# Substitutions in an antibody Fv directed at a NifU family protein

The target is a cyanobacterial NifU family protein of the SUF iron–sulfur cluster assembly system. Its site combines helices bearing hydrophobic and basic side chains with cysteine-containing loops.

Target sequence: MNTQNHLRNLQHQTILERAKYPQNRGKTNPIDRYQIGDNPLCGDRIELTIKFSQTKQIIEDIKFQGKGCVLTIASADLMAEILLGKTREEALEITEKFRQMLKGEISLSDNLPKLNIFQGVSQFPIRIKCVLLSWHTLKTALESPN

Starting Fv: VH: EVQLVESGGGLVQPGKSLKLSCEASGFDFPSDIEHWVRQAPGRGLESVAYITDDSDDIKYADAVKGRFTVSRDNAKNLLFLQMNILKSEDTAMYYCARNNWDLLYWGQGTMVTVSS VL: DIQMTQSPSSLPASLGDRVTINCQASQDLFGFLNWYQQKPGKAPKLLIYYAAFLADGVPSRFSGSGSGRDSSFTISSLESEDIGSYYCQQSMTKPVTFGPGTKLEIK

All structures and outcomes described here are computed predictions, untested by experiment. Numbering is sequential along each chain. Binder residues are labelled heavy or light, and unlabelled residues belong to the target.

Initially, light Phe30, light Phe32 and light Met92 lie against a surface that includes Leu71, Phe124 and Arg127, while heavy Trp101 rests on Gly43 and Lys67. Each trial modifies the template, meaning the best design so far.

1. With heavy D28E, heavy N100A and light G31D, affinity is estimated to be lower than the template's. Neither original heavy residue holds a steady contact, and light Gly31 only grazes Leu16. A carboxylate may be unwelcome beside that leucine, but the variant has no reliable pose to confirm this.

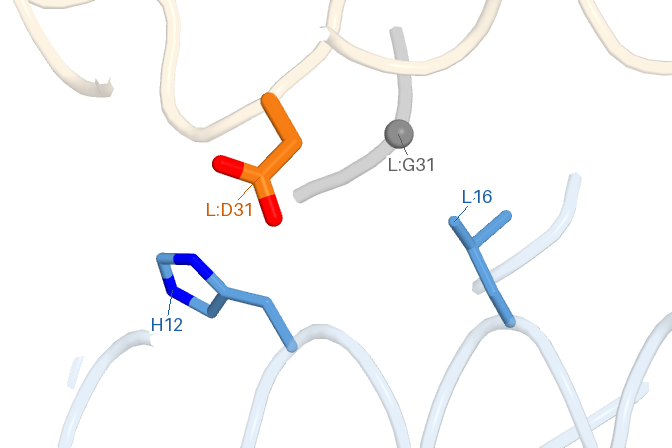
Light G31D near His12 and Leu16, with the old side chain gray, the new orange and target residues blue. Only one of the repeated predictions is pictured each time, with dashes for its possible hydrogen bonds; a bond that most other predictions lack is treated as absent in the text.

2. Light F30T and light M92Q reduce predicted target engagement. In the template, light Phe30 covers His12, Gly120 and Phe124, and light Met92 lies on Phe124 and Arg127. Lost hydrophobic packing is a possible cause, although the variant cannot be placed with confidence.

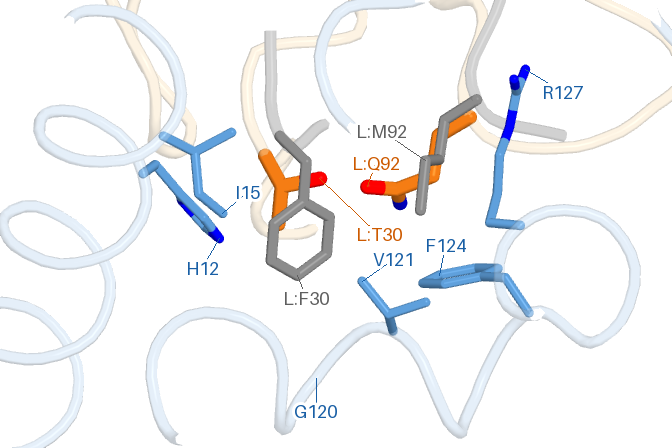
Light F30T and light M92Q, overlaid on the earlier pose, near His12, Phe124 and Arg127.

3. With heavy D28L, heavy F29W and light F53R, modelled binding weakens sharply. Of the original residues, only light Phe53 steadily contacts the target, at Ala19 and Lys20. Arginine might repel that lysine, or tryptophan might disturb the heavy loop; the uncertain pose leaves both open.

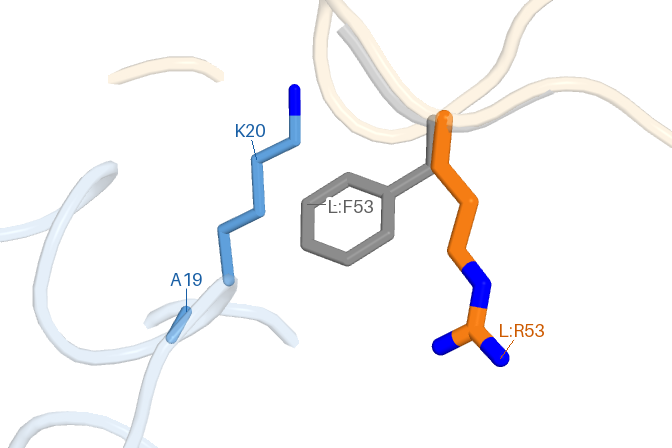
Light F53R, overlaid on the earlier pose, near Ala19 and Lys20.

4. The variant carrying light F32L and light T93K is predicted to be a weaker binder than the template. Light Phe32 originally contacts Cys69, Leu71 and Arg127, and light Thr93 meets Phe124. No dependable pose emerges, and neither substitution can be blamed alone.

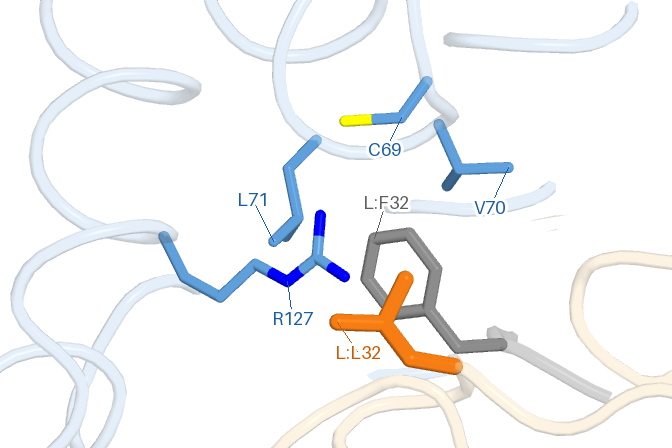
Light F32L near Cys69, Val70, Leu71 and Arg127.

5. The heavy I33V and heavy W101S variant gains predicted affinity and becomes the template. The tryptophan's packing on Gly43 and Lys67 disappears, while heavy Ser101 merely brushes Arg127 and heavy Val33 newly grazes Leu41. The pose shifts: heavy Asn100 hydrogen-bonds to the Cys42 backbone, and light Tyr50 and light Phe53 reach Leu16, although heavy Asp102 loses its salt bridge to Arg127. Reduced bulk may let the Fv settle more favorably.

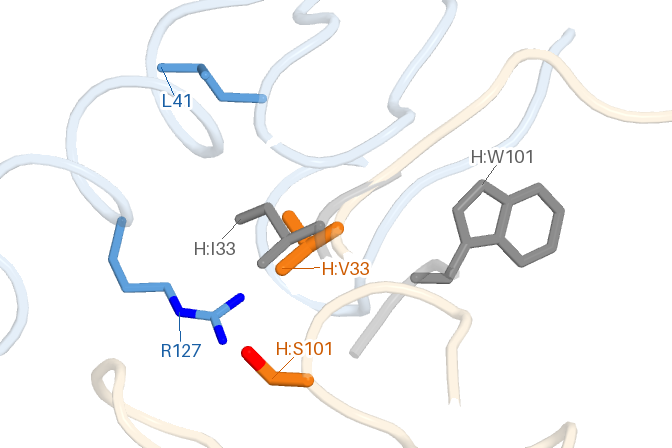
Heavy W101S and heavy I33V near Leu41 and Arg127, with the old binder overlaid on the new pose.

6. Light A52R with light M92N is a large predicted loss for binding. Light Ala52 has no steady contact, whereas light Met92 rests against Phe124 and Arg127. Without a trustworthy pose for the variant, the contacts do not explain so large a drop.

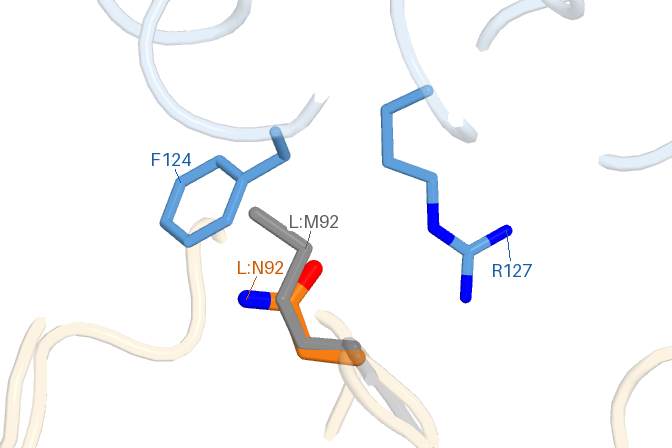
Light M92N near Phe124 and Arg127.

7. With heavy N100S, light F30N and light A51S, estimated affinity is close to that of the template, which is retained. Light Asn30 makes only glancing contacts where phenylalanine packs against Ile15, Gly120 and Val121. Heavy Ser100 exchanges the Cys42 hydrogen bond for bonds to Gly43 and Lys67, and light position 51 stays out of contact. Polar gains on the heavy chain may offset the lost packing.

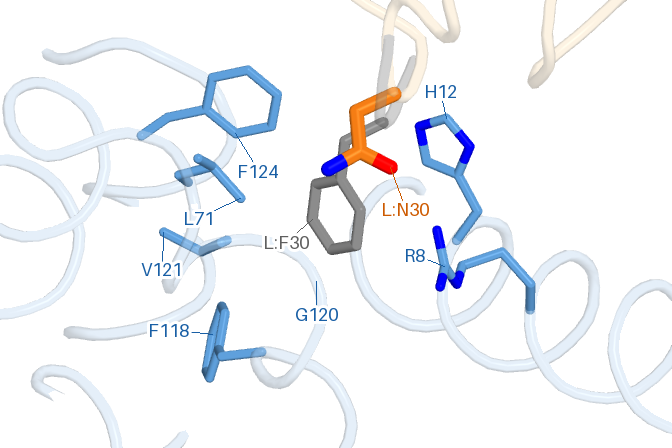
Light F30N near His12, Gly120, Val121 and Phe124.

8. Heavy N100D and light M92N leave predicted engagement comparable, and the template stands. Heavy Asp100 trades the Cys42 contact for a salt bridge with Lys67. Light Asn92 keeps methionine's contact with Phe124 and hydrogen-bonds to Arg127 instead of packing against it. These exchanges appear roughly even.

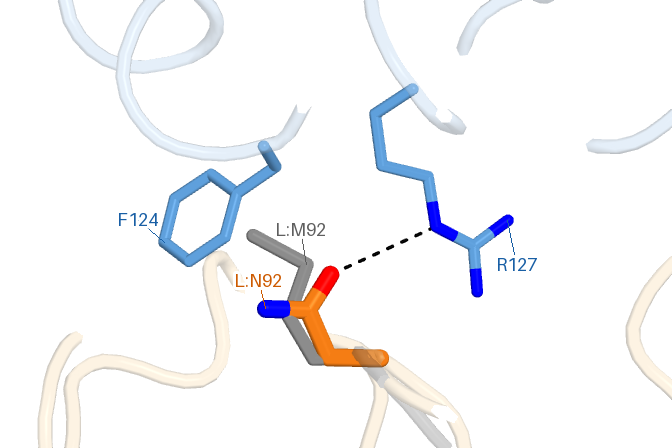
Light M92N beside Phe124 and Arg127.

9. With heavy D53T and light F32L, modelled binding improves, and both are carried forward. Light position 32 moves from Leu71 and Arg127 to Val70, while heavy position 53 still only skims Pro40, and now Gly43. In the shifted pose, heavy Asp102 regains its Arg127 salt bridge, contacts Cys69 and bonds to the Val70 backbone. This may outweigh the lost bond between heavy Asn100 and Cys42.

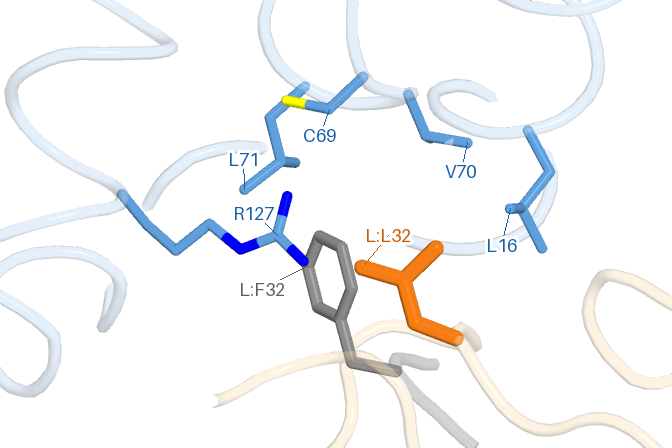
Light F32L beside Val70, Leu71 and Arg127.

10. The heavy S31G, light S91A and light M92I variant is predicted to bind neither more nor less strongly, and is not adopted. Heavy position 31 keeps its hydrogen bond to Lys67, and both light positions keep theirs to Arg127. These bonds use the binder's backbone, which probably explains the tolerance. Isoleucine also preserves methionine's packing on Phe124 and Arg127.

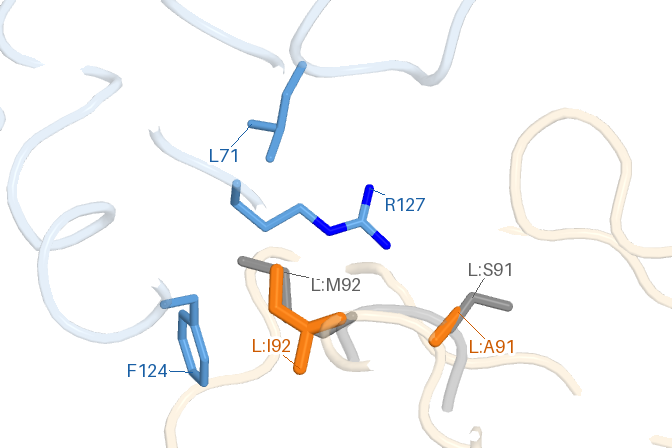
Light M92I and light S91A near Leu71, Phe124 and Arg127.

11. The heavy T52S, heavy N100E and light F30L variant gains computed affinity and becomes the template. Heavy Ser52 still meets Leu41, heavy Glu100 still only grazes Lys67, and light Leu30 retains His12, Gly120 and Val121 while releasing Phe124. The benefit may arise elsewhere, as heavy Tyr50 bonds to the Leu41 backbone and heavy Thr53 settles on Pro40 with a backbone-to-backbone hydrogen bond.

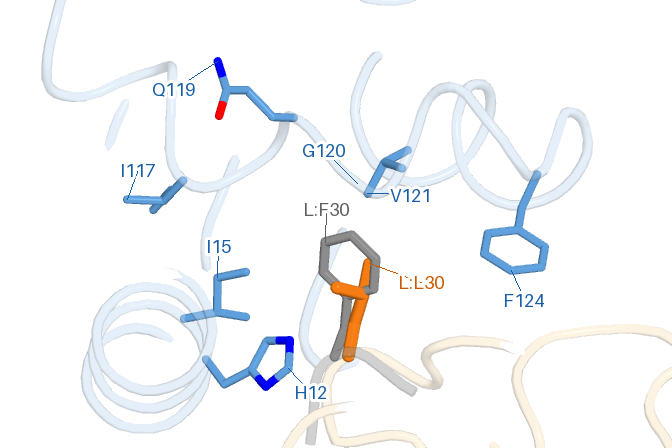
Light F30L near His12, Gly120, Val121 and Phe124.

12. Heavy T53R with light L30H is a severe loss for predicted binding. Heavy Arg53 gains a salt bridge with Asp38 but forfeits the Pro40 backbone bond, and heavy-chain contacts with Leu41, Cys42 and Lys67 are lost. Light His30 only brushes the patch that leucine covers. A new charge pair seemingly cannot repay a looser fit in both regions.

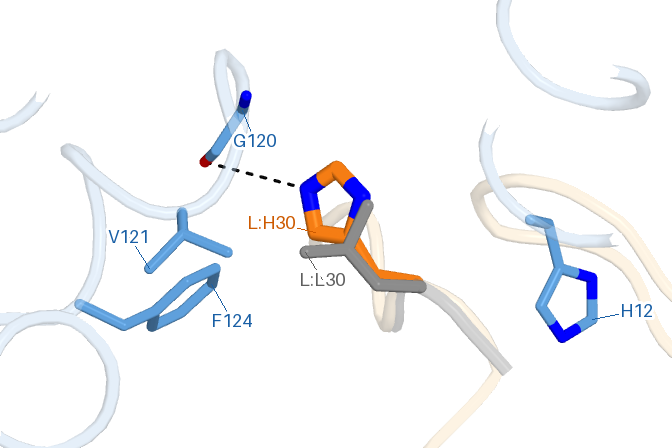
Light L30H near His12, Gly120, Val121 and Phe124.

13. With light G31L, light A52R and light M92N, estimated affinity is higher, giving a new template. Light Leu31 packs against His12, Ile15 and Leu16, where glycine hardly reaches His12. Light Arg52 gains contact with Leu16, and light Asn92 replaces packing on Arg127 with a side-chain hydrogen bond. The latter pair fares badly in trial 6, so leucine's nonpolar bulk may make the difference, but the template has also changed.

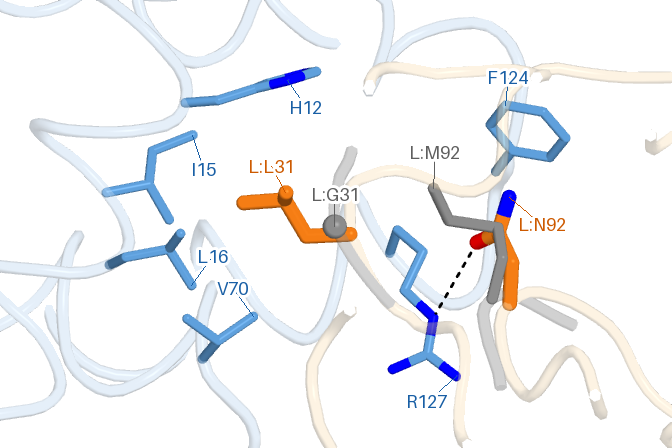
Light M92N and light G31L near His12, Ile15, Leu16, Phe124 and Arg127.

14. Heavy T53L and light L30N greatly reduce predicted engagement. In the template, heavy Thr53 holds Pro40, and light Leu30 nestles among Leu71, Gly120, Val121, Phe124 and Arg127. Asparagine may suit this largely nonpolar pocket poorly without the compensation suggested in trial 7. However, the pose is unreliable, and the heavy substitution could also be responsible.

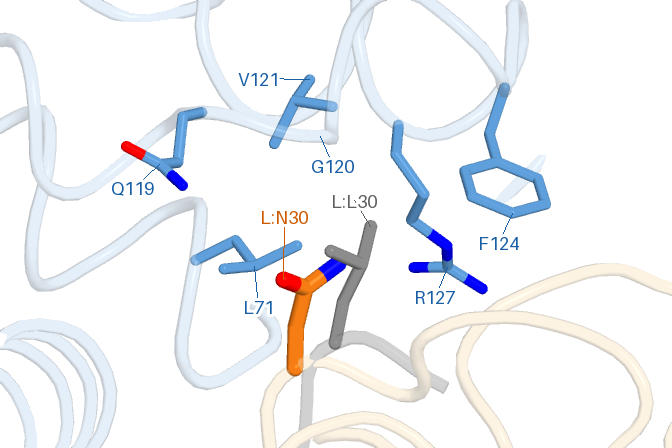
Light L30N, overlaid on the earlier pose, near Leu71, Val121 and Phe124.

15. With heavy S31L, light L30V and light Y50N, modelled binding weakens. Heavy Leu31 loses serine's hydrogen bonds to Lys67, light Val30 no longer reaches Leu71 or Arg127, and light Asn50 keeps Val70 but loses Cys69. The missing serine hydroxyl and the shorter light-chain side chains may all contribute.

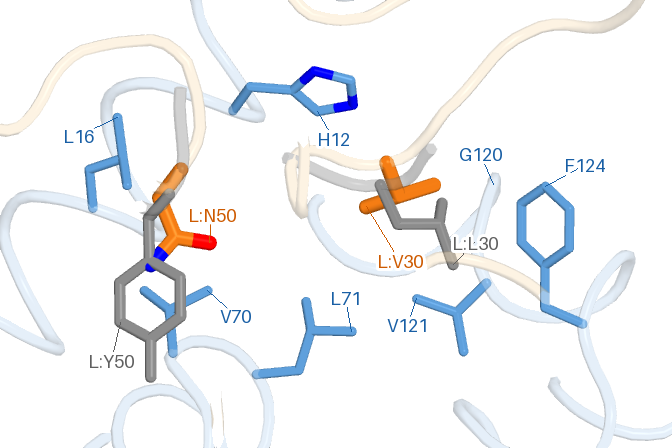
Light L30V and light Y50N near Val70, Leu71, Val121 and Phe124.

16. The heavy Y50F and light D28P variant is predicted to be a much weaker binder. Heavy Phe50 touches Leu41 but lacks the hydroxyl that bonds to its backbone. Light Pro28 gives up the Arg8 salt bridge and only skims Gln123 and Phe124. Losing these polar anchors plausibly explains the drop, though their shares are unknown.

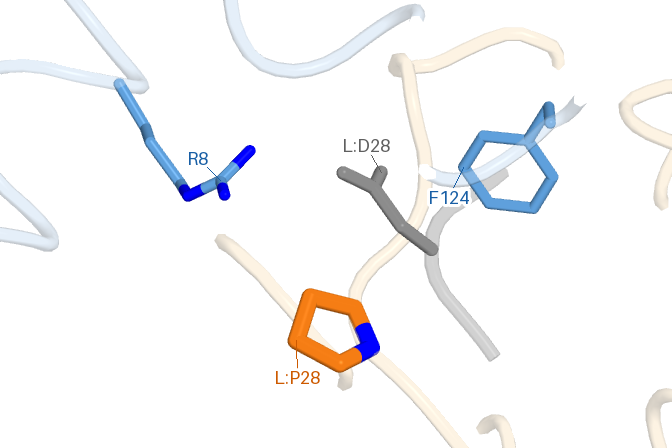
Light D28P near Arg8 and Phe124.

The best design is that of trial 13, predicted to bind far better than the starting Fv. It carries heavy I33V, T52S, D53T, N100E and W101S, with light F30L, G31L, F32L, A52R and M92N.

Final Fv: VH: EVQLVESGGGLVQPGKSLKLSCEASGFDFPSDVEHWVRQAPGRGLESVAYISTDSDDIKYADAVKGRFTVSRDNAKNLLFLQMNILKSEDTAMYYCARNESDLLYWGQGTMVTVSS VL: DIQMTQSPSSLPASLGDRVTINCQASQDLLLLLNWYQQKPGKAPKLLIYYARFLADGVPSRFSGSGSGRDSSFTISSLESEDIGSYYCQQSNTKPVTFGPGTKLEIK

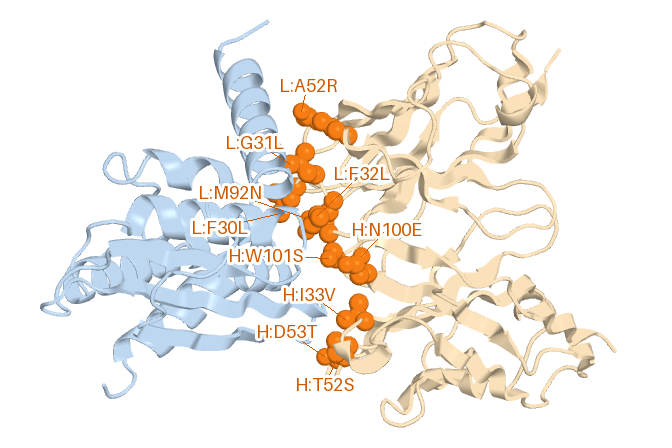
The final complex, with the target pale blue, the binder pale orange and side chains that differ from the start as orange spheres.

Against this target, the predictions favor hydrophobic light-chain packing on the helices: leucine at light 30 beside Val121 and Phe124, leucine at light 31 beside Ile15 and Leu16, and aromatic residues at light 50 and light 53. Around this core, they favor aspartates at light 28 and heavy 102, paired with Arg8 and Arg127 respectively. Light 91 and light 92 hold Arg127 through their backbones and tolerate some variation.

On the target's loops, the predictions favor small polar residues at heavy 31, heavy 53 and heavy 101, with a tyrosine at heavy 50 bonding to the Leu41 backbone. They disfavor bulk at those small positions, polar or shorter replacements for light Leu30, and removal of the polar anchors. Because every trial combines substitutions, these preferences are inferences that depend on the surrounding design.